User: The target is an ASCH domain-containing protein from the Terrabacteria group, possibly just one domain of it: MIISERTAQFGWEDDDGRGMRIIRMIMDGSKTATCSPMFSYTEDELAEIYANKDQIVTVIDKDERPWCNIRMLDVFETPFGDPDPRLVSGEGAGEDAEKFRQDHRLEWKDWFEEQGYALTEQMMLVAEVFELVEVAE

The starting nanobody, numbered sequentially along its chain: QVQLQESGGGLVEAGGSLRLSCLGSGLVPFSFRMGWFRQAPGKEREFVASIQSNIDSTNYADSVKGRFTISRDNAKNTVYLQMSSLKPEDTAVYYCAGQRGMHLHVWGQGTQVTVSS

Modelled complex:
Amino acid sequence: MIISERTAQFGWEDDDGRGMRIIRMIMDGSKTATCSPMFSYTEDELAEIYANKDQIVTVIDKDERPWCNIRMLDVFETPFGDPDPRLVSGEGAGEDAEKFRQDHRLEWKDWFEEQGYALTEQMMLVAEVFELVEVAE
Amino acid sequence: QVQLQESGGGLVEAGGSLRLSCLGSGLVPFSFRMGWFRQAPGKEREFVASIQSNIDSTNYADSVKGRFTISRDNAKNTVYLQMSSLKPEDTAVYYCAGQRGMHLHVWGQGTQVTVSS
């Protein structure tokens, strides 16, 4: 597998294996999108994320070990209250936008409370939709 | 580009204490997770401590448990590492790191800690 200069790193030392679970879901095709609150990125970070559109990105773990290449199909903004169907299904919620919202309310609850932000239906997300290209041997 | 800035390193005698700071203007409160790592000369970078964006979740490497404490002050965009009972084997460059969104990570340039016997 050819390693891209563009990487997406999943995992942290104390994440109870969550990073590797995400990588495995990408490799088995059950995860084809990811998102973050748009306000959580600087302008420069957001520009980097948009620059990945149509590019090959290498998925790496917490130790920077490469696992697979993905192709970034689209990068776009979508409201939390009416999320794009590609994001909903790509995050494992099928067509169930309310499941998508409830999963993220739980995942982000403490983080939003600490920042003093409300997780509202009008909040904008940056969504990334991708497809698996190749798994490392 | 380096977007985190460590400070507070220096030379200290064994048994002493230091407090490291990591300033990340606009990054610390919006990072999913913040952490400290260290690298001694000729060795691989190793994990020291982490703190999630929620207040209840810290973790420590076994070698520093009971001696080091990670904390954060979101109003100051700062993460701290309070180091106590320092040993010569704690000598390393200490790096602050943050997890941005789901897959973007940022690192500081590091601050040197030297513990003399």

All structures and binding outcomes here are computed rather than measured.

Is binding lost when the binder takes M102->V and L104->R in CDR3?

Model: No, predicted binding improves, and both edits are kept. M102 only grazes the target, whereas V102 makes a backbone hydrogen bond to the target's S36. L104 lies against the target's Y41 and E45; R104 keeps Y41, reaches I49 and forms a salt bridge with E48. A positive charge plausibly suits this acidic patch, though either edit could be responsible.

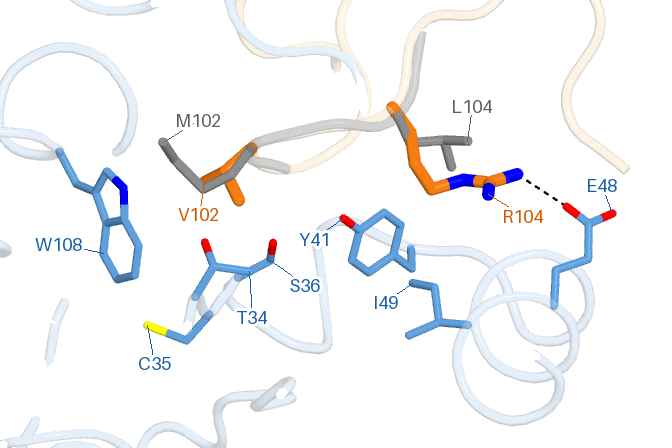
M102->V and L104->R near the target's S36, Y41, E48 and I49, with old side chains gray, new ones orange and target residues blue. These views use one predicted model apiece and draw its polar contacts as dashes; the text follows the consensus of the predictions, so the two can differ.

User: How would you classify S53->W, N54->S and H103->R together: affinity-enhancing, affinity-reducing or neutral?

Model: Affinity-enhancing, by prediction, so all three join the best design so far. R103 retains the histidine's contacts with the target's A8, Q9 and F10, adds a hydrogen bond to the T7 backbone, and turns the hydrogen bond with E128 into a salt bridge. In CDR2, W53 only brushes the target, and S54 meets its D110 instead of E114. The arginine looks the likeliest contributor, but it isn't tested alone.

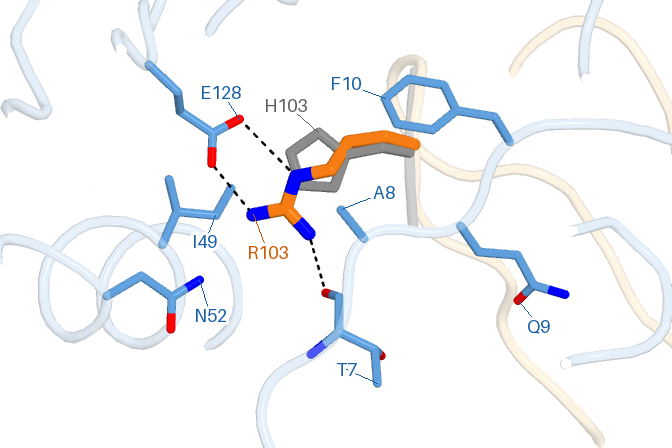
H103->R beside the target's T7, A8, Q9, F10 and E128.

User: Does adding L27->K, S50->T and Q52->Y improve binding, or is it a liability?

Model: It's a large predicted liability, and the set is dropped. In CDR1, K27 gains hydrogen bonds to the target's backbone at F39 and Y41, but the binder's neighbouring V28 loses its hold on that stretch. T50 hydrogen-bonds to the target's W12, giving up the serine's bond to D14, which Y52 hardly reaches. These exchanges don't single out a culprit.

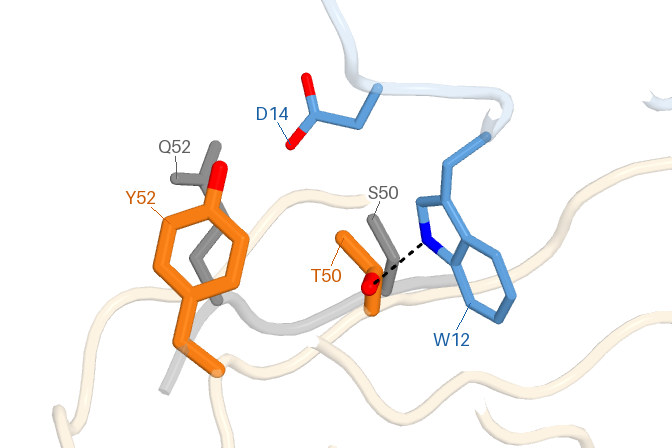
S50->T and Q52->Y near the target's W12 and D14.

User: Could you say whether F32->D is a favourable change?

Model: It's strongly unfavourable in the prediction, with no reliable bound arrangement, and is discarded. F32, in CDR1, rests against the target's W108 and W111. Aspartate probably fails because it puts a charge where those tryptophans want nonpolar cover.

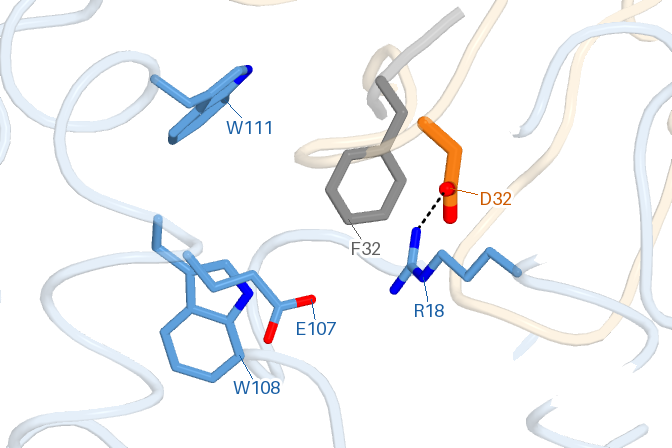
F32->D beside the target's W108 and W111.

User: Would Q52->S strengthen the binder's grip?

Model: No, the predicted grip weakens sharply, and the complex becomes uncertain. Q52, in CDR2, only skims the target's D14, so contacts don't explain this. The glutamine may support its own loop, and it stays.

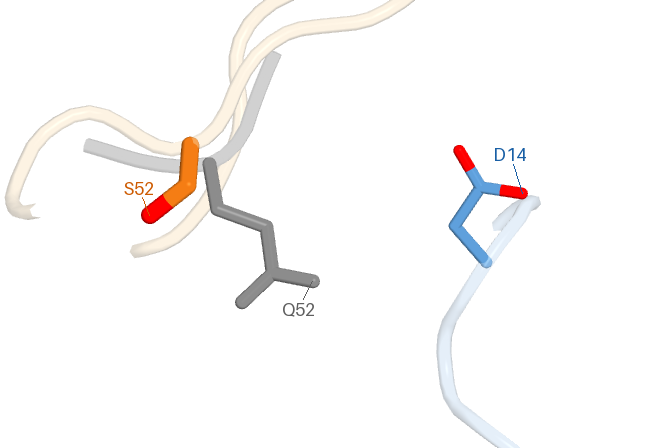
Q52->S near the target's D14.

User: Is binding lost with S54->E and V106->I?

Model: Yes, predicted binding falls steeply, so neither is kept. S54 sits against the target's D110, and glutamate brings a like charge close to it, making repulsion a reasonable suspect. In CDR3, V106 grazes the target's E45 while I106 finds no lasting contact, and that edit may share the blame.

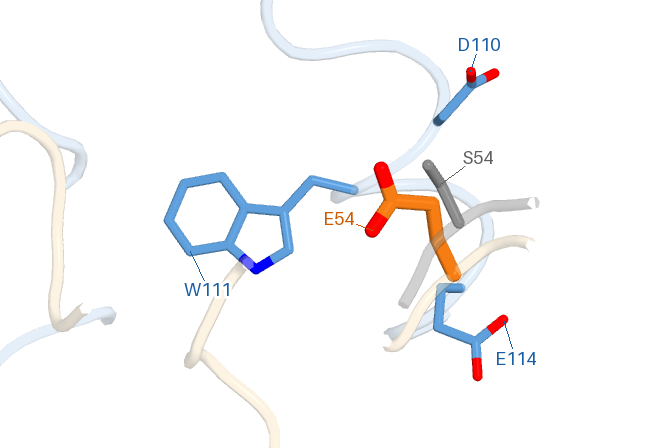
S54->E near the target's D110, W111 and E114.

User: Is G101->F affinity-enhancing, affinity-reducing or neutral?

Model: It's predicted to be affinity-enhancing and is carried forward. Glycine at this CDR3 position makes only glancing contact. Phenylalanine nestles among the target's S36, P37, S40, W108 and W111, and its backbone hydrogen-bonds to S36. The ring apparently fills a largely nonpolar space that glycine leaves empty.

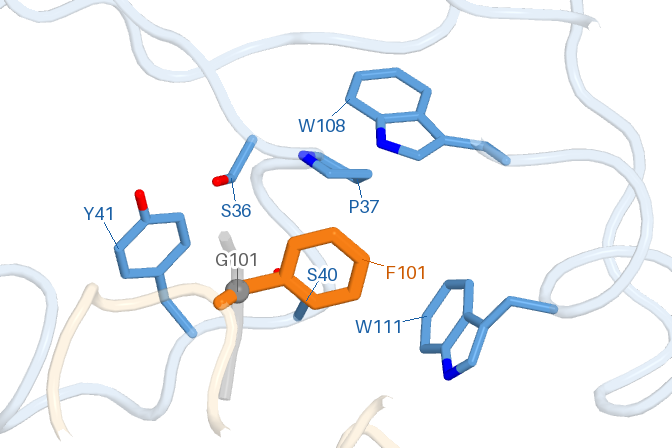
G101->F among the target's S36, P37, S40, W108 and W111.

User: Do L27->F, G98->F and R104->F help binding, or are they a liability?

Model: They're a severe liability in the model, which cannot place the binder with confidence, and all are dropped. In the best design so far, L27 touches the target's T42, G98 lies just off W12, and R104 pairs with E48. Losing that charge pair or crowding W12 could each hurt, but the effects can't be separated.

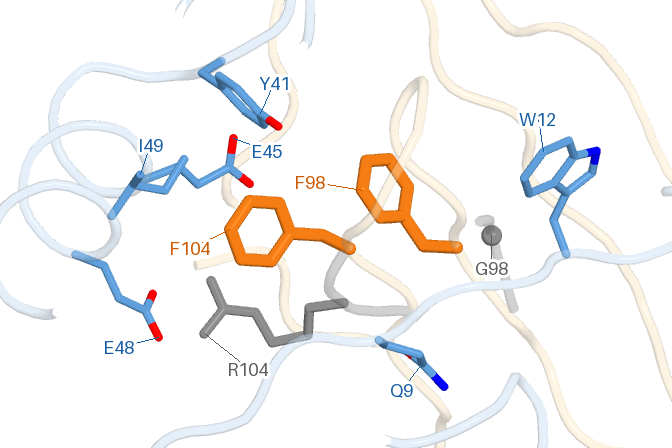
R104->F and G98->F near the target's W12, E45 and E48.

User: Is R33->K with R100->S a favourable change?

Model: No, it's predicted to be very unfavourable, leaving no dependable complex, so both arginines stay. R33, in CDR1, lies along the target's W12 and D15 and forms a salt bridge with D14. R100, in CDR3, pairs with the target's E45 and hydrogen-bonds to the S40 backbone. Lysine keeps the charge but lacks arginine's flat, hydrogen-bonding tip, while serine loses both charge and reach. Either loss might be decisive.

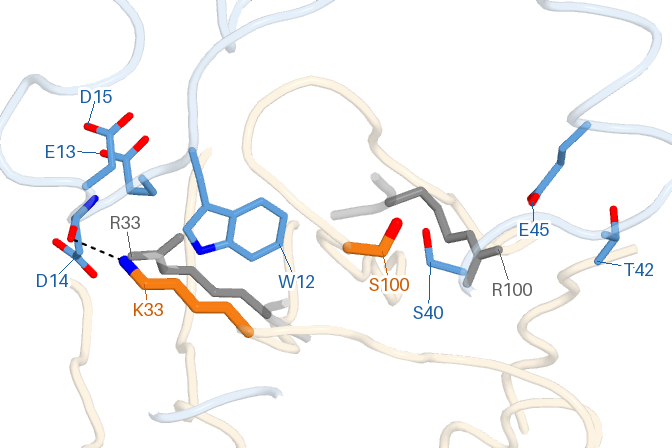
R33->K and R100->S near the target's W12, D14, D15, S40 and E45.

User: Would H105->N tighten the grip on the target?

Model: No, predicted binding stays roughly where it is, and histidine is retained. Asparagine at this CDR3 position preserves the backbone hydrogen bond to the target's Q9 and the packing against Q9 and W12. It loses a further hydrogen bond to Q9 and one to the G11 backbone. The binder's S50 gains a bond to the target's D14, which may compensate.

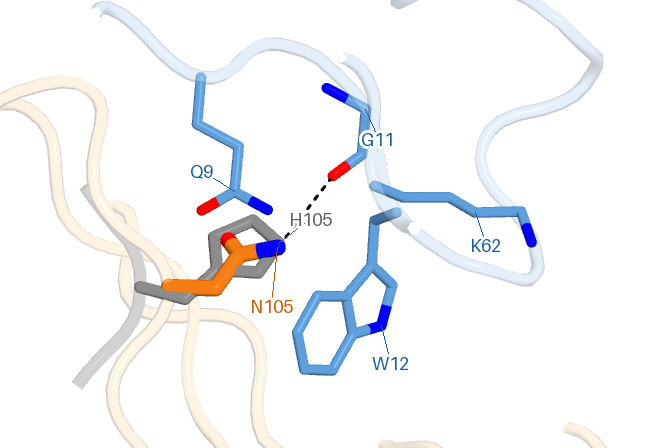
H105->N beside the target's Q9, G11 and W12.

User: Is binding lost with F101->E and R103->G?

Model: Yes, predicted binding declines drastically, with no trustworthy placement, and the pair is rejected. Glutamate puts a charge where F101 meets the target's P37, W108 and W111. Glycine removes the R103 side chain, which by now lies against the target's A8, F10 and T34 and hydrogen-bonds along T34 to S36. Both edits plausibly do harm.

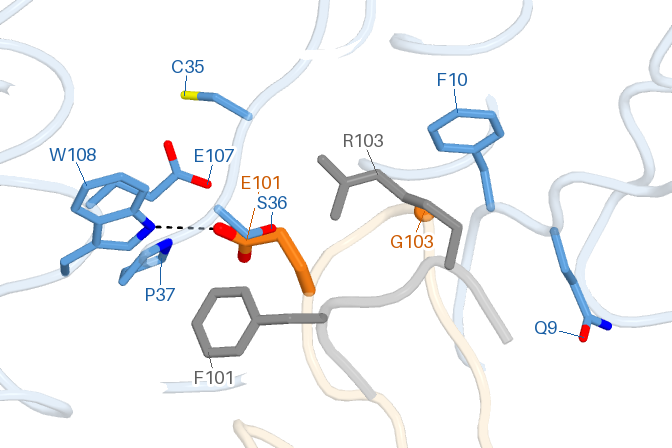
F101->E and R103->G near the target's F10, S36, P37 and W108.

User: How would you classify R104->G?

Model: Affinity-reducing, by prediction, so arginine stays. The salt bridge to the target's E48 disappears, and G104 pairs its backbone with the target's Q9 instead. The binder's V102 also leaves the target's Y41, E45 and I49. This suggests that arginine both supplies a useful charge and helps position CDR3.

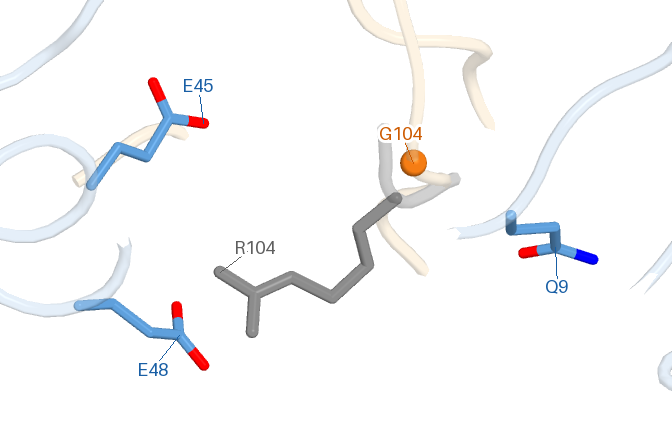
R104->G near the target's Q9, E45 and E48.

User: Is G35->M an improvement or a liability?

Model: A major predicted liability: no convincing complex forms, and the edit is dropped. G35, at the end of CDR1, sits just off the target's W12, which the binder's R33, F37 and Q99 help surround. Methionine probably takes up room the tryptophan needs.

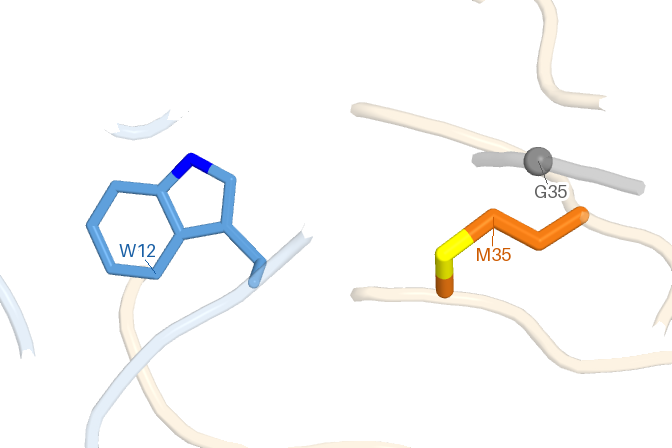
G35->M beside the target's W12.

User: Could you say whether F32->L is favourable for binding?

Model: Yes, it's predicted to be favourable, and it enters the best design so far. F32 at this point leans on the target's W108, whereas leucine settles against W111. The binder's F30 gains contact with the target's Q115 and F101 gains a backbone hydrogen bond to Y41, although V102 leaves Y41, E45 and I49. Unlike aspartate, leucine keeps the site nonpolar, and its smaller size may fit better now that F101 shares these tryptophans.

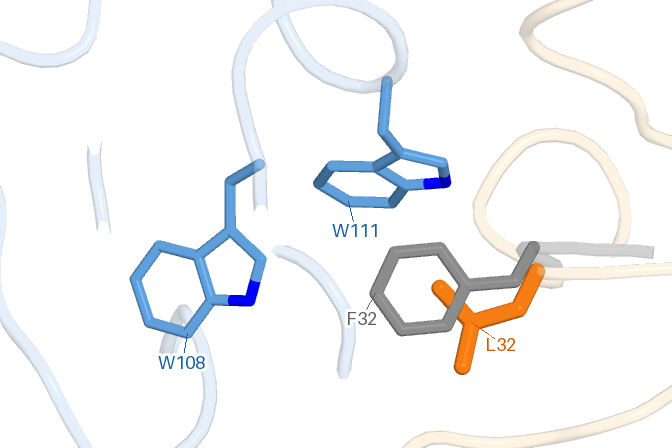
F32->L beside the target's W108 and W111.

User: Would M34->P strengthen the binder's hold?

Model: No, the modelled hold is far weaker, so methionine stays. M34, in CDR1, has only marginal contact with the target's W12, and proline has no stable contact. The binder shifts, with L27 leaving the target's Y41 and T42, and F30 leaving F39. Proline lacks a backbone NH and restricts the chain, so it probably distorts the base of the loop.

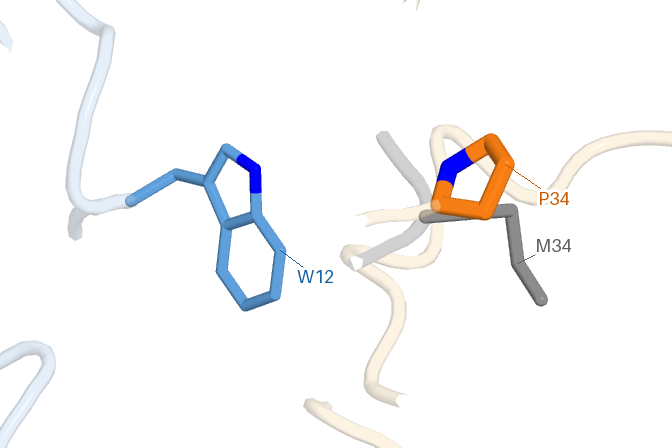
M34->P near the target's W12.

User: Is binding lost with P29->S?

Model: Yes, predicted binding declines, and the edit isn't kept. The backbone of P29, in CDR1, hydrogen-bonds to the target's Q115, whereas serine only brushes W111 and Q115. The binder's F30 loses Q115 too, and L27 loses Y41. Here proline's stiffness seems useful, holding the loop in place.

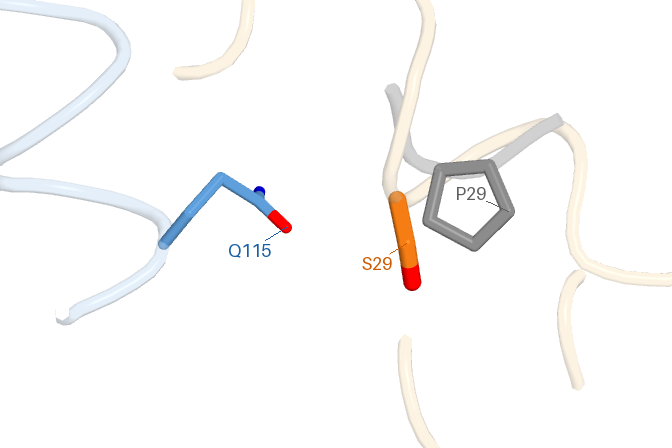
P29->S beside the target's Q115.

User: With L32 now present, is H105->N affinity-enhancing, affinity-reducing or neutral?

Model: It's predicted to be strongly affinity-reducing, so histidine stays. Asparagine keeps the contacts with the target's Q9, G11 and W12 but loses K62. Elsewhere, the binder's F30, S50 and F101 lose packing against the target's Q115, W12 and S36, respectively. These changes don't fully explain so large a drop, but an edit that is neutral in one round evidently need not be in another.

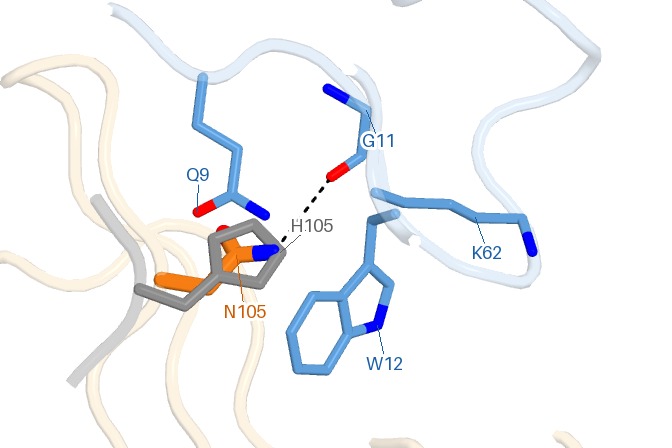
H105->N near the target's Q9, G11, W12 and K62.

User: Does F30->G improve binding, or is it a liability?

Model: It's a predicted liability and is discarded. F30, in CDR1, spans the target's F39, S40, W111, Q115 and Y117, while glycine scarcely reaches W111 and Q115. The binder's L27 also loses the target's Y41 and T42. The ring likely covers this aromatic patch and steadies the loop around it.

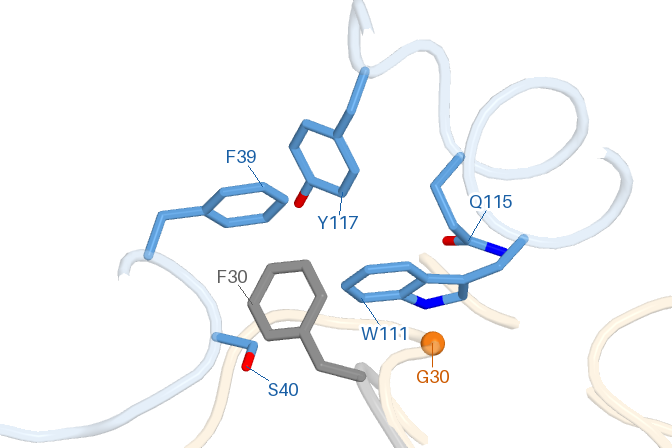
F30->G near the target's F39, S40, W111, Q115 and Y117.

User: Which design is best overall, and what does this target want from a binder?

Model: The best carries F32->L, S53->W, N54->S, G101->F, M102->V, H103->R and L104->R. It is predicted to bind far better than the start, with a confidently modelled interface: QVQLQESGGGLVEAGGSLRLSCLGSGLVPFSLRMGWFRQAPGKEREFVASIQWSIDSTNYADSVKGRFTISRDNAKNTVYLQMSSLKPEDTAVYYCAGQRFVRRHVWGQGTQVTVSS

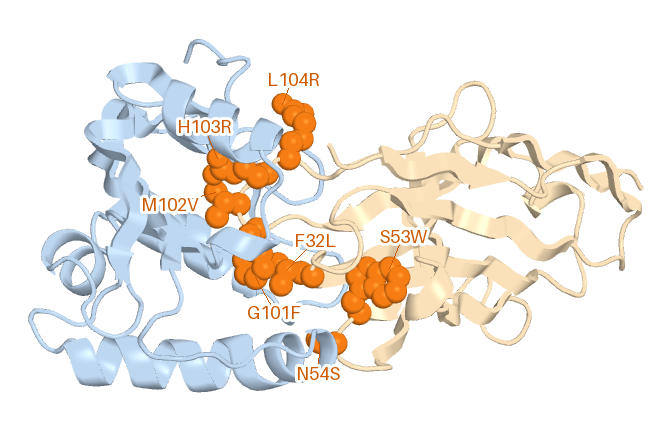
The whole final complex, with the target pale blue, the binder pale orange and side chains that differ from the start as orange spheres.

The predictions favor nonpolar side chains on the target's aromatic surface around F39, W108, W111 and Y117: phenylalanine at binder positions 30 and 101 and leucine at 32, with P29 apparently bracing CDR1. Around the target's W12, they favor keeping R33, F37, Q99 and H105, with glycine at 35 to leave room.

They also favor arginines facing the target's acidic residues. In the final model, the binder's R33 pairs with D14, R72 with E114, R100 with E45, R103 with E128 and R104 with E64. CDR3 has shifted along the way: V102 now makes the backbone pairing with the target's Q9 that R103 once made, and R104 has left E48, so the exact partners are less certain than the preference for positive charge.

The predictions disfavor aspartate at binder position 32, bulk at 35, proline at 34, and trimming F30, Q52 or R104. Glutamate at 54 or 101 and replacements for R33, R100 or R103 also look best avoided, though those edits are only seen in combination.